Student: Which surface does this nanobody cover on its target, a helix-turn-helix protein from Eubacteriales?

The target is MDASKIIKQIMIEKNLTVKDLAEKLEMQPQSLSNKLHRNSFSLNSFIKIIDVLDCDIQIVTRENHKIFK

The starting binder is EVQLVESGGGLVQAGGSLRLSCAASGFTVSSEDMYWYRQAPGKEREWVAAIFRSGTTRYADSVKGRFTISRDNSKNTVYLQMNSLKPEDTAVYYCNVLAESPGGRFAEYWGQGTQVTVSS

Structure prediction before any mutation:
């Protein structure tokens, strides 16, 4: 699982540019670009970005497919 | 036009090594984040390794310590060195890029893949 890849894939799906997402996050586009190209997201940063992208995160157990949110 | 061409796959005995190559055209590999994925028959495609523009590398837990991603900017090529191969490494290996256009818009590209078969 690659946080940078997931974020970029969602941006493609939602037709968002780096500038668009940076604006939603209230950060400079270059700062977001640097984080994307270094994959330097903390868990909290990742959760915030996914929320801003109007997405949910789910943890699914492999044995019985139980979902934790 | 973005293109990715994988090569270097083949049949190898368990414990052996292979080096895969991904020759890129239409963009500069050092300017993008580059990925290796693999897909075994009947399984979903899974992430294996990444090399970011910064040079930082990341690996799936199942391949850490055995696989190494690298790039040669003069040949515009990304490599996957696979050591200590196991039968469970048998898959089609794909090179992948999320190329960024000048407006900061990403597009996803895949190679056609190269088959790796590890016999016991």
């Amino acid at each position: 699982m690659d946080a940078s890849k997931i974020i970029k894939q969602i941006m493609i799906e939602k037709n968002l540019t780096v500038k668009d997402l940076a604006e939603k996050l209230e950060m400079q586009p270059q700062s977001l670009s640097n984080k994307l190209h270094r994959n330097s997201f903390s868990l909290n940063s990742f959760i915030k970005i996914i929320d801003v992208l109007d997405c949910d995160i789910q943890i699914v157990t492999r044995e019985n497919h139980k979902i934790f949110k | 036009e973005v293109q990715l061409v994988e090569s270097g796959g083949g049949l190898v005995q368990a414990g052996g090594s292979l080096r895969l190559s991904c020759a890129a055209s239409g963009f500069t590999v050092s300017s993008e984040d580059m990925y290796w994925y693999r897909q075994a028959p009947g399984k979903e495609r899974e992430w294996v390794a990444a090399i970011f523009r910064s040079g930082t590398t990341r690996y799936a837990d199942s391949v850490k310590g055995r696989f190494t991603i690298s790039r040669d900017n003069s040949k515009n090529t990304v490599y996957l060195q696979m050591n200590s191969l196991k039968p469970e490494d048998t898959a089609v290996y794909y090179c992948n890029v999320l190329a960024e256009s000048p407006g900061g818009r990403f597009a996803e590209y895949w190679g056609q893949g190269t088959q790796v078969t590890v016999s016991s």

Tutor: Numbering each chain sequentially, it covers the target helix bearing Lys5, Lys8, Met11 and Ile12, the stretch from Asn15 to Val18, and the area around His37. All structures and binding changes here are computed, not measured. Each candidate is compared with the reference, the best design so far.

Student: Does changing the binder's aspartate 33 to alanine and arginine 58 to valine strengthen its hold?

Tutor: No, predicted binding gets far weaker, and no reliable pose emerges. Alanine cannot replace Asp33's salt bridge to target Lys8 or hydrogen bond to His37. Arg58 only grazes the target, so Asp33 is the likelier cause.

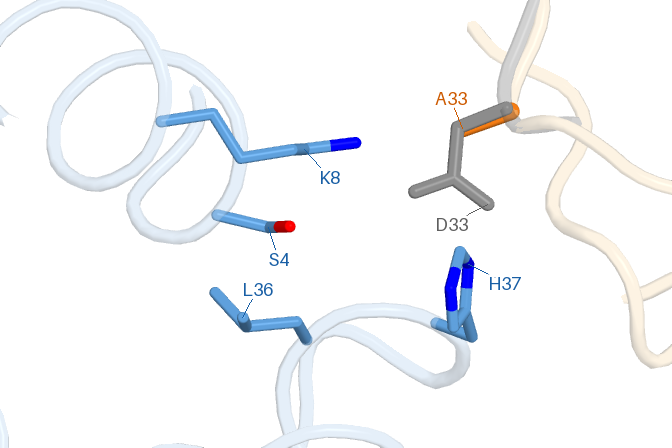
Aspartate 33 to alanine, overlaid on the reference pose near target Lys8 and His37, with the old side chain gray, the new orange and target residues blue. Throughout, dashed lines are the polar contacts of just the one model drawn; the text goes by what most predictions agree on, which may be fewer bonds.

Student: How would phenylalanine 52 to tyrosine with glutamate 100 to tyrosine fare?

Tutor: Likely far worse. Tyr52 gains hydrogen bonds to target Asp2 and Asn39 but stops packing against His37 and Asn39, while position 100 loses its bond to His37.

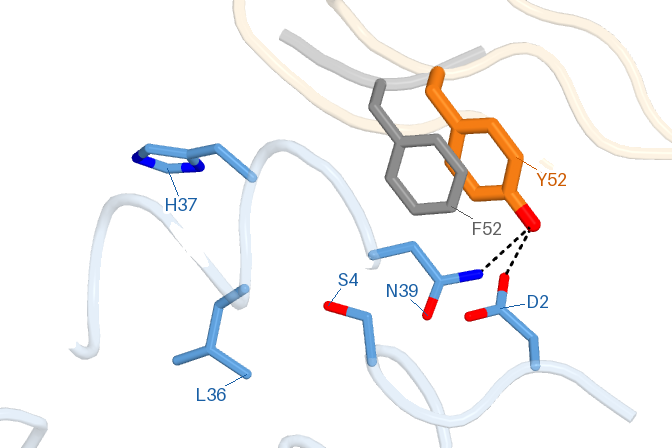
Phenylalanine 52 to tyrosine, near target Asp2, His37 and Asn39.

Student: Describe binding with tyrosine 35 to glutamate and arginine 105 to alanine.

Tutor: It is predicted to be much weaker, with no dependable pose. The substitutions remove a ring lying against target Lys5 and a side chain reaching Asn15 and Thr17. Either loss could matter.

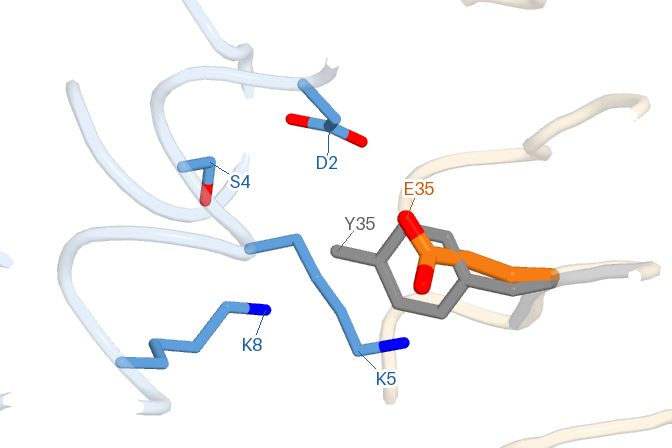
Tyrosine 35 to glutamate, overlaid on the reference pose near target Lys5 and Lys8.

Student: Do glutamate 100 to leucine and glycine 103 to aspartate tighten the hold?

Tutor: Yes, predicted binding strengthens, and this becomes the reference. The contacts don't explain why: Leu100 gives up the bond to target His37 and merely brushes Val18, while Asp103 hardly reaches Thr17. Binder Asp33 even loses its salt bridge and sits near the target's like-charged Asp2.

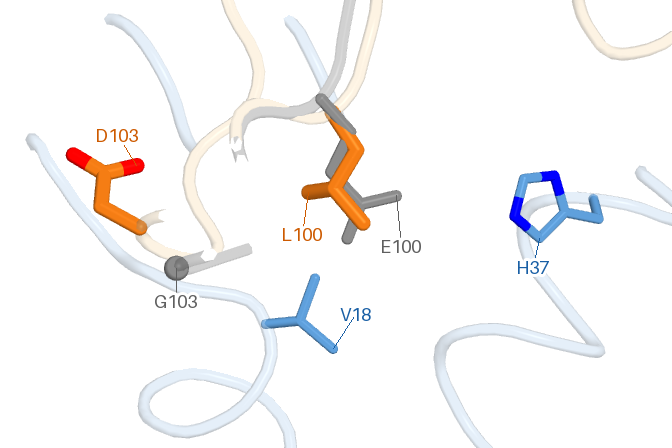
Glutamate 100 to leucine and glycine 103 to aspartate, with target Val18 and His37.

Student: How would leucine 98 to serine with phenylalanine 106 to tyrosine compare?

Tutor: Likely far worse, with no convincing pose. Leu98 lies against target Lys5, Lys8, Gln9 and Ile12, and Phe106 against Lys8, Met11, Ile12, Val18 and Leu36. Added polarity probably suits this largely greasy contact poorly.

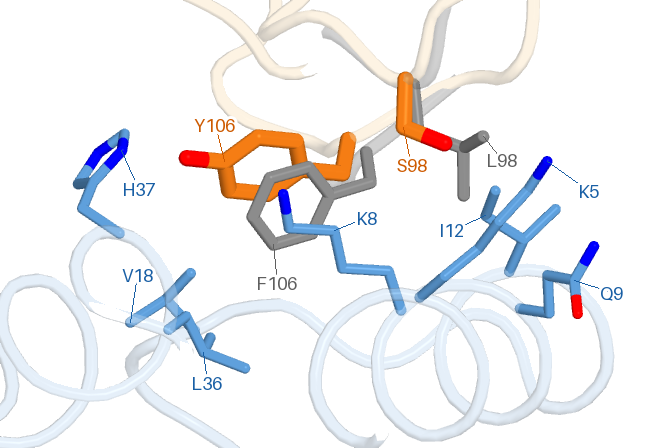
Leucine 98 to serine and phenylalanine 106 to tyrosine, overlaid on the reference pose near target Lys8, Ile12 and Val18.

Student: Describe the variant with phenylalanine 106 to leucine and glutamate 108 to aspartate.

Tutor: Its modelled binding is far weaker, and its placement uncertain. Leucine stays hydrophobic but may underfill the ring's space. Aspartate shortens a side chain already at the fringe of the target helix.

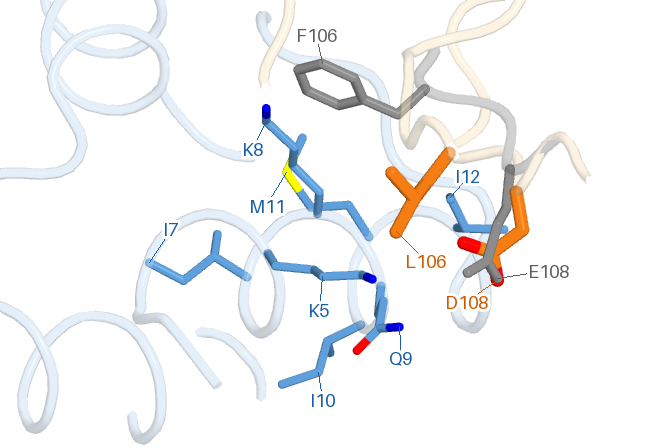
Phenylalanine 106 to leucine and glutamate 108 to aspartate, overlaid on the reference pose near target Lys5, Met11 and Ile12.

Student: Do phenylalanine 106 to tryptophan and alanine 107 to valine strengthen binding?

Tutor: No, predicted binding weakens. Trp106 loses target Val18, Val107 still just skims Ile12, and binder Leu98 stops packing against Gln9 and Ile12. The extra bulk may shift the loop.

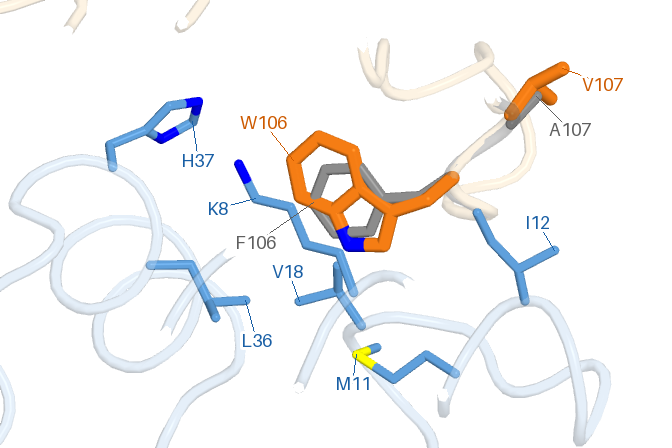
Phenylalanine 106 to tryptophan and alanine 107 to valine, near target Met11, Ile12 and Val18.

Student: How would aspartate 33 to glutamate with arginine 53 to lysine do?

Tutor: Likely worse than the reference. The longer Glu33 restores the salt bridge to target Lys8, but Lys53 rests on His37 without arginine's hydrogen bond, which may outweigh that gain.

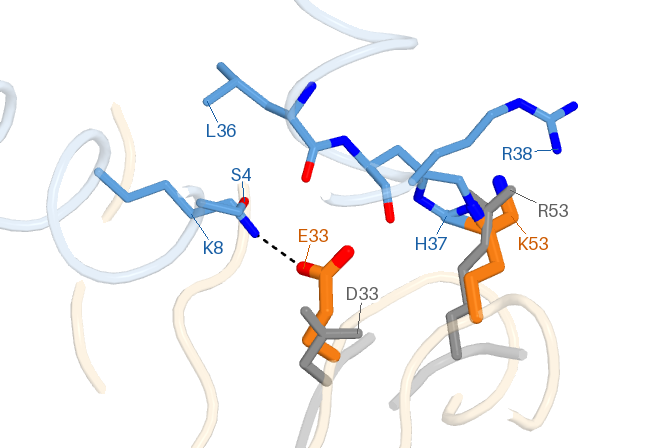
Aspartate 33 to glutamate and arginine 53 to lysine, near target Lys8 and His37.

Student: Describe binding with phenylalanine 52 to leucine and aspartate 103 to glycine.

Tutor: It is computed to be far weaker. Leu52 loses the ring's contact with target Asp2, and binder Leu98 slips off Gln9. Position 103 remains peripheral, though reverting it may contribute.

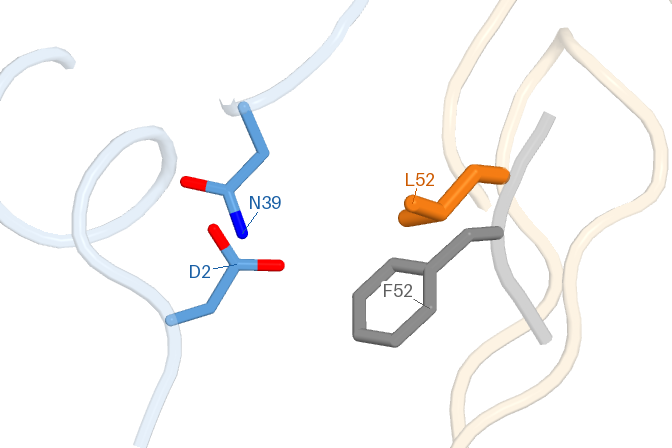
Phenylalanine 52 to leucine, with target Asp2 and Asn39.

Student: Do leucine 98 to phenylalanine and phenylalanine 106 to tyrosine improve the grip?

Tutor: No, predicted binding drops sharply. Phe98 keeps leucine's partners, but Tyr106 loses target Val18. Its hydroxyl may fit badly, or the two rings may crowd each other.

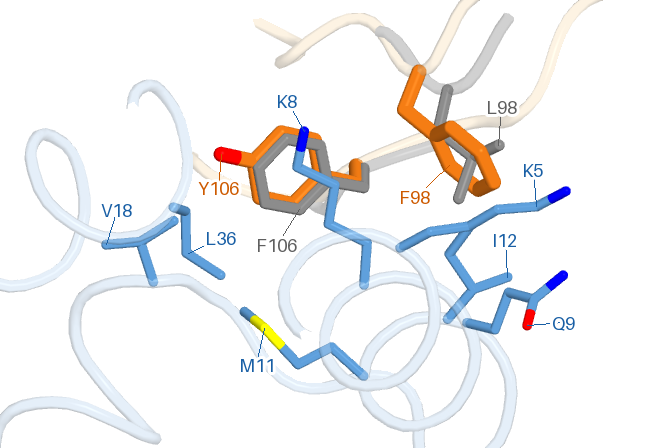
Leucine 98 to phenylalanine and phenylalanine 106 to tyrosine, near target Lys8, Ile12 and Val18.

Student: Were the binder to carry tyrosine 35 to aspartate and phenylalanine 106 to glutamine, how would it fare?

Tutor: Likely far worse, with no settled pose. Tyr35 hydrogen-bonds to target Asp2, which aspartate could repel, and glutamine offers a polar amide to a hydrophobic patch.

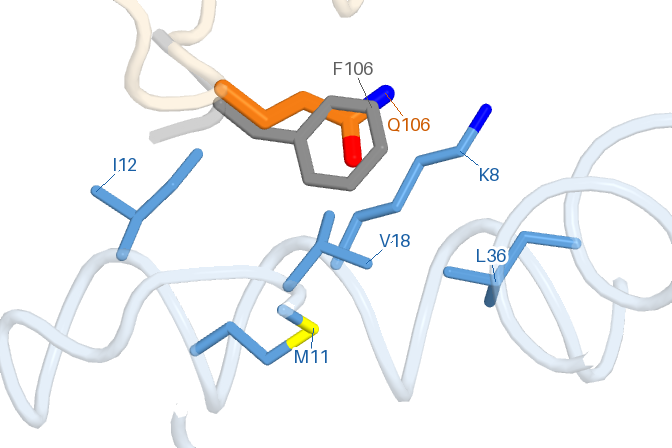
Phenylalanine 106 to glutamine, overlaid on the reference pose near target Met11, Ile12, Val18 and Leu36.

Student: Describe the variant with glycine 104 to asparagine and phenylalanine 106 to tyrosine.

Tutor: It is expected to bind much more weakly. Asn104 keeps the backbone hydrogen bond to target Val18 and adds packing there, but Tyr106 loses both Val18 and Leu36. Binder Arg53 also approaches the target's like-charged Lys8.

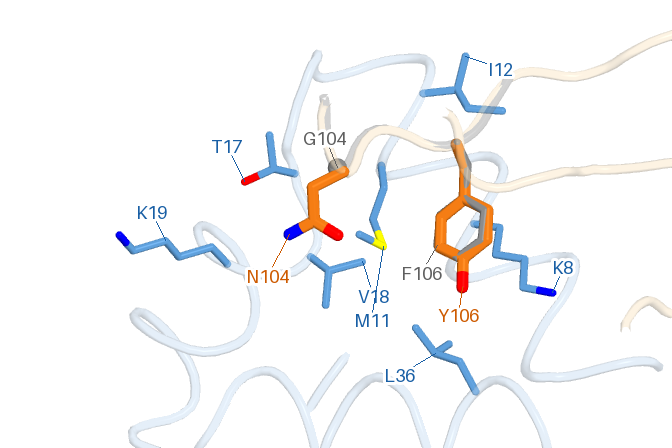
Glycine 104 to asparagine and phenylalanine 106 to tyrosine, near target Val18 and Leu36.

Student: Do arginine 53 to threonine and arginine 105 to glycine strengthen the hold?

Tutor: No, modelled binding gets weaker. Thr53 preserves the hydrogen bond and packing with target His37, so suspicion falls on Gly105, which gives up the bond to Asn15 and packing on Asn15 and Thr17.

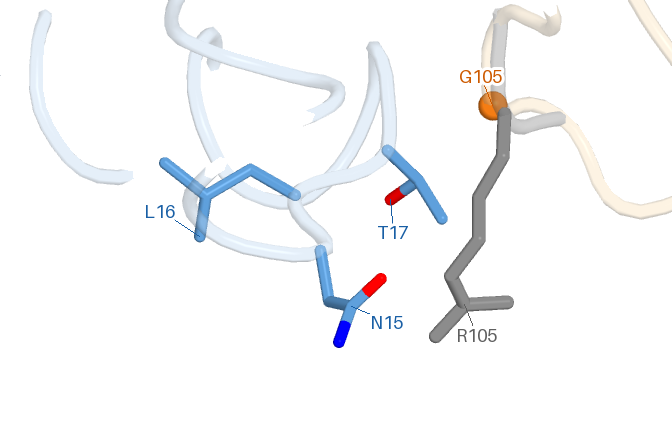
Arginine 105 to glycine, near target Asn15, Leu16 and Thr17.

Student: How would serine 31 to arginine with glutamate 108 to aspartate fare?

Tutor: Likely far worse. Arg31 only grazes target His37, as serine does. Asp108 falls short of Lys5 and Gln9, and binder Leu98 loses Gln9 and Ile12, so Glu108 may help position the loop.

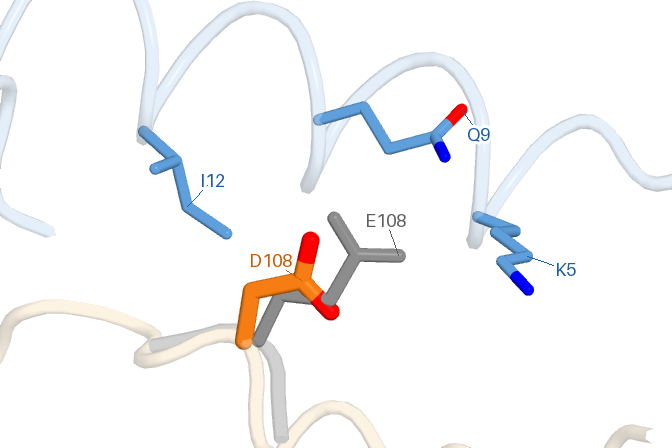
Glutamate 108 to aspartate, with target Lys5, Gln9 and Ile12.

Student: Describe binding with threonine 56 to glycine and aspartate 103 to glycine.

Tutor: It is predicted to be weaker. Neither position engages the target much, though binder Phe52 loses its packing on target Asp2. Two glycines might loosen the loops, but direct contacts explain little.

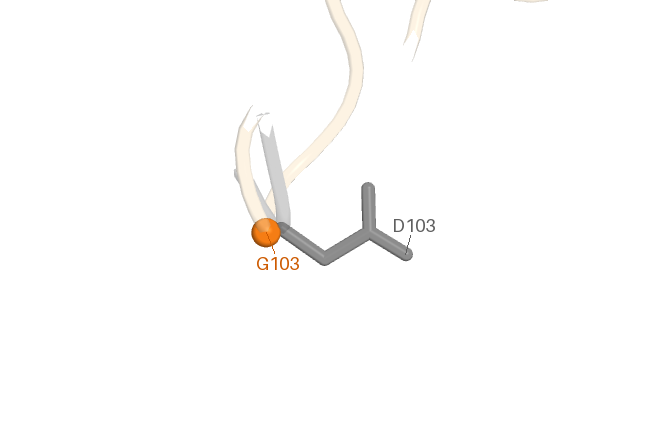
Aspartate 103 to glycine, with no target residue close enough to draw.

Student: Do arginine 53 to serine and serine 101 to glycine strengthen binding?

Tutor: Yes, predicted binding strengthens, making this the reference. Ser53 keeps the hydrogen bond and packing with target His37 and adds a bond to its backbone, so a short hydroxyl seems to suit this spot. Gly101 makes no lasting contact, but could help through loop shape.

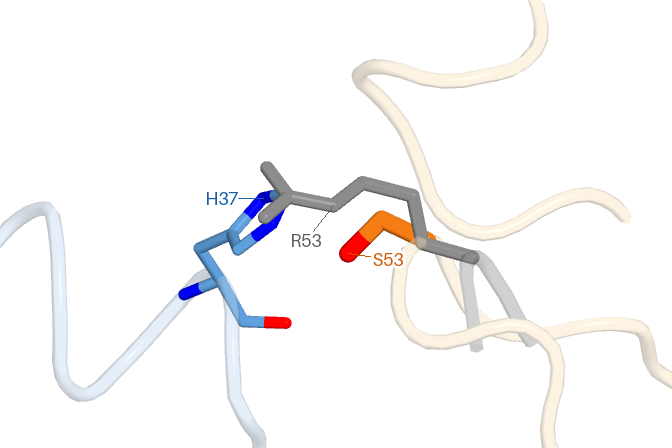
Arginine 53 to serine, beside target His37.

Student: How would serine 53 to glycine with leucine 98 to methionine compare?

Tutor: Likely worse. Gly53 loses both hydrogen bonds to target His37, while Met98 keeps leucine's partners, which points toward the missing hydroxyl.

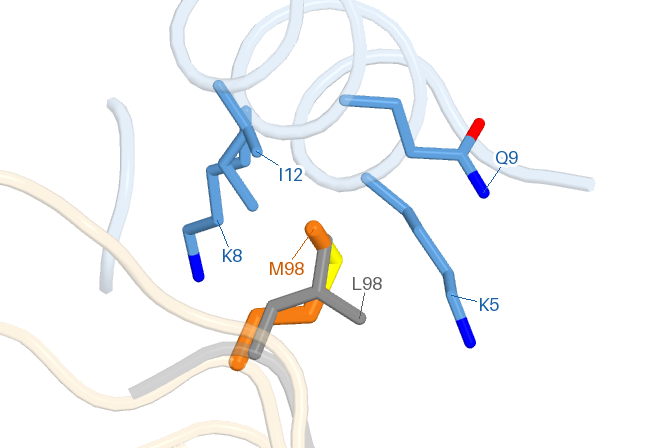
Leucine 98 to methionine, near target Lys5, Lys8, Gln9 and Ile12.

Student: Which design comes out best?

Tutor: The one carrying Ser53, Leu100, Gly101 and Asp103. It is predicted to bind better than the start, with moderate confidence in its interface.

Its sequence is EVQLVESGGGLVQAGGSLRLSCAASGFTVSSEDMYWYRQAPGKEREWVAAIFSSGTTRYADSVKGRFTISRDNSKNTVYLQMNSLKPEDTAVYYCNVLALGPDGRFAEYWGQGTQVTVSS

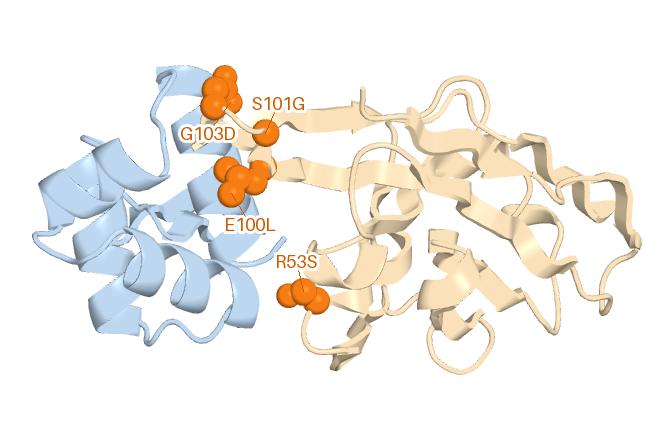
The final complex, with the target pale blue, the binder pale orange and the substituted side chains as orange spheres.

Student: What does this target want from a binder?

Tutor: The predictions favor a hydrophobic core: binder Phe106 against target Met11, Ile12, Val18 and Leu36, with Leu98 along the helix. Every candidate replacing either does worse, although substitutions always come in pairs, so individual blame is inferred.

Around that core, they favor a small hydroxyl at binder position 53 for target His37, Asp33 for Lys8, and Arg105 for Asn15 and Thr17. The binder's Phe52 and Tyr35 rings meet target Asp2, its Tyr37 and Asn96 hydrogen-bond to Lys5, and its Gly104 backbone pairs with Val18. Leu100, Gly101 and Asp103 accompany predicted gains without clear contacts to explain them.

They argue against resizing the ring at 106 or making it polar, putting an acid at 35, shortening Glu108, and stripping the side chains that reach target His37 or Asn15.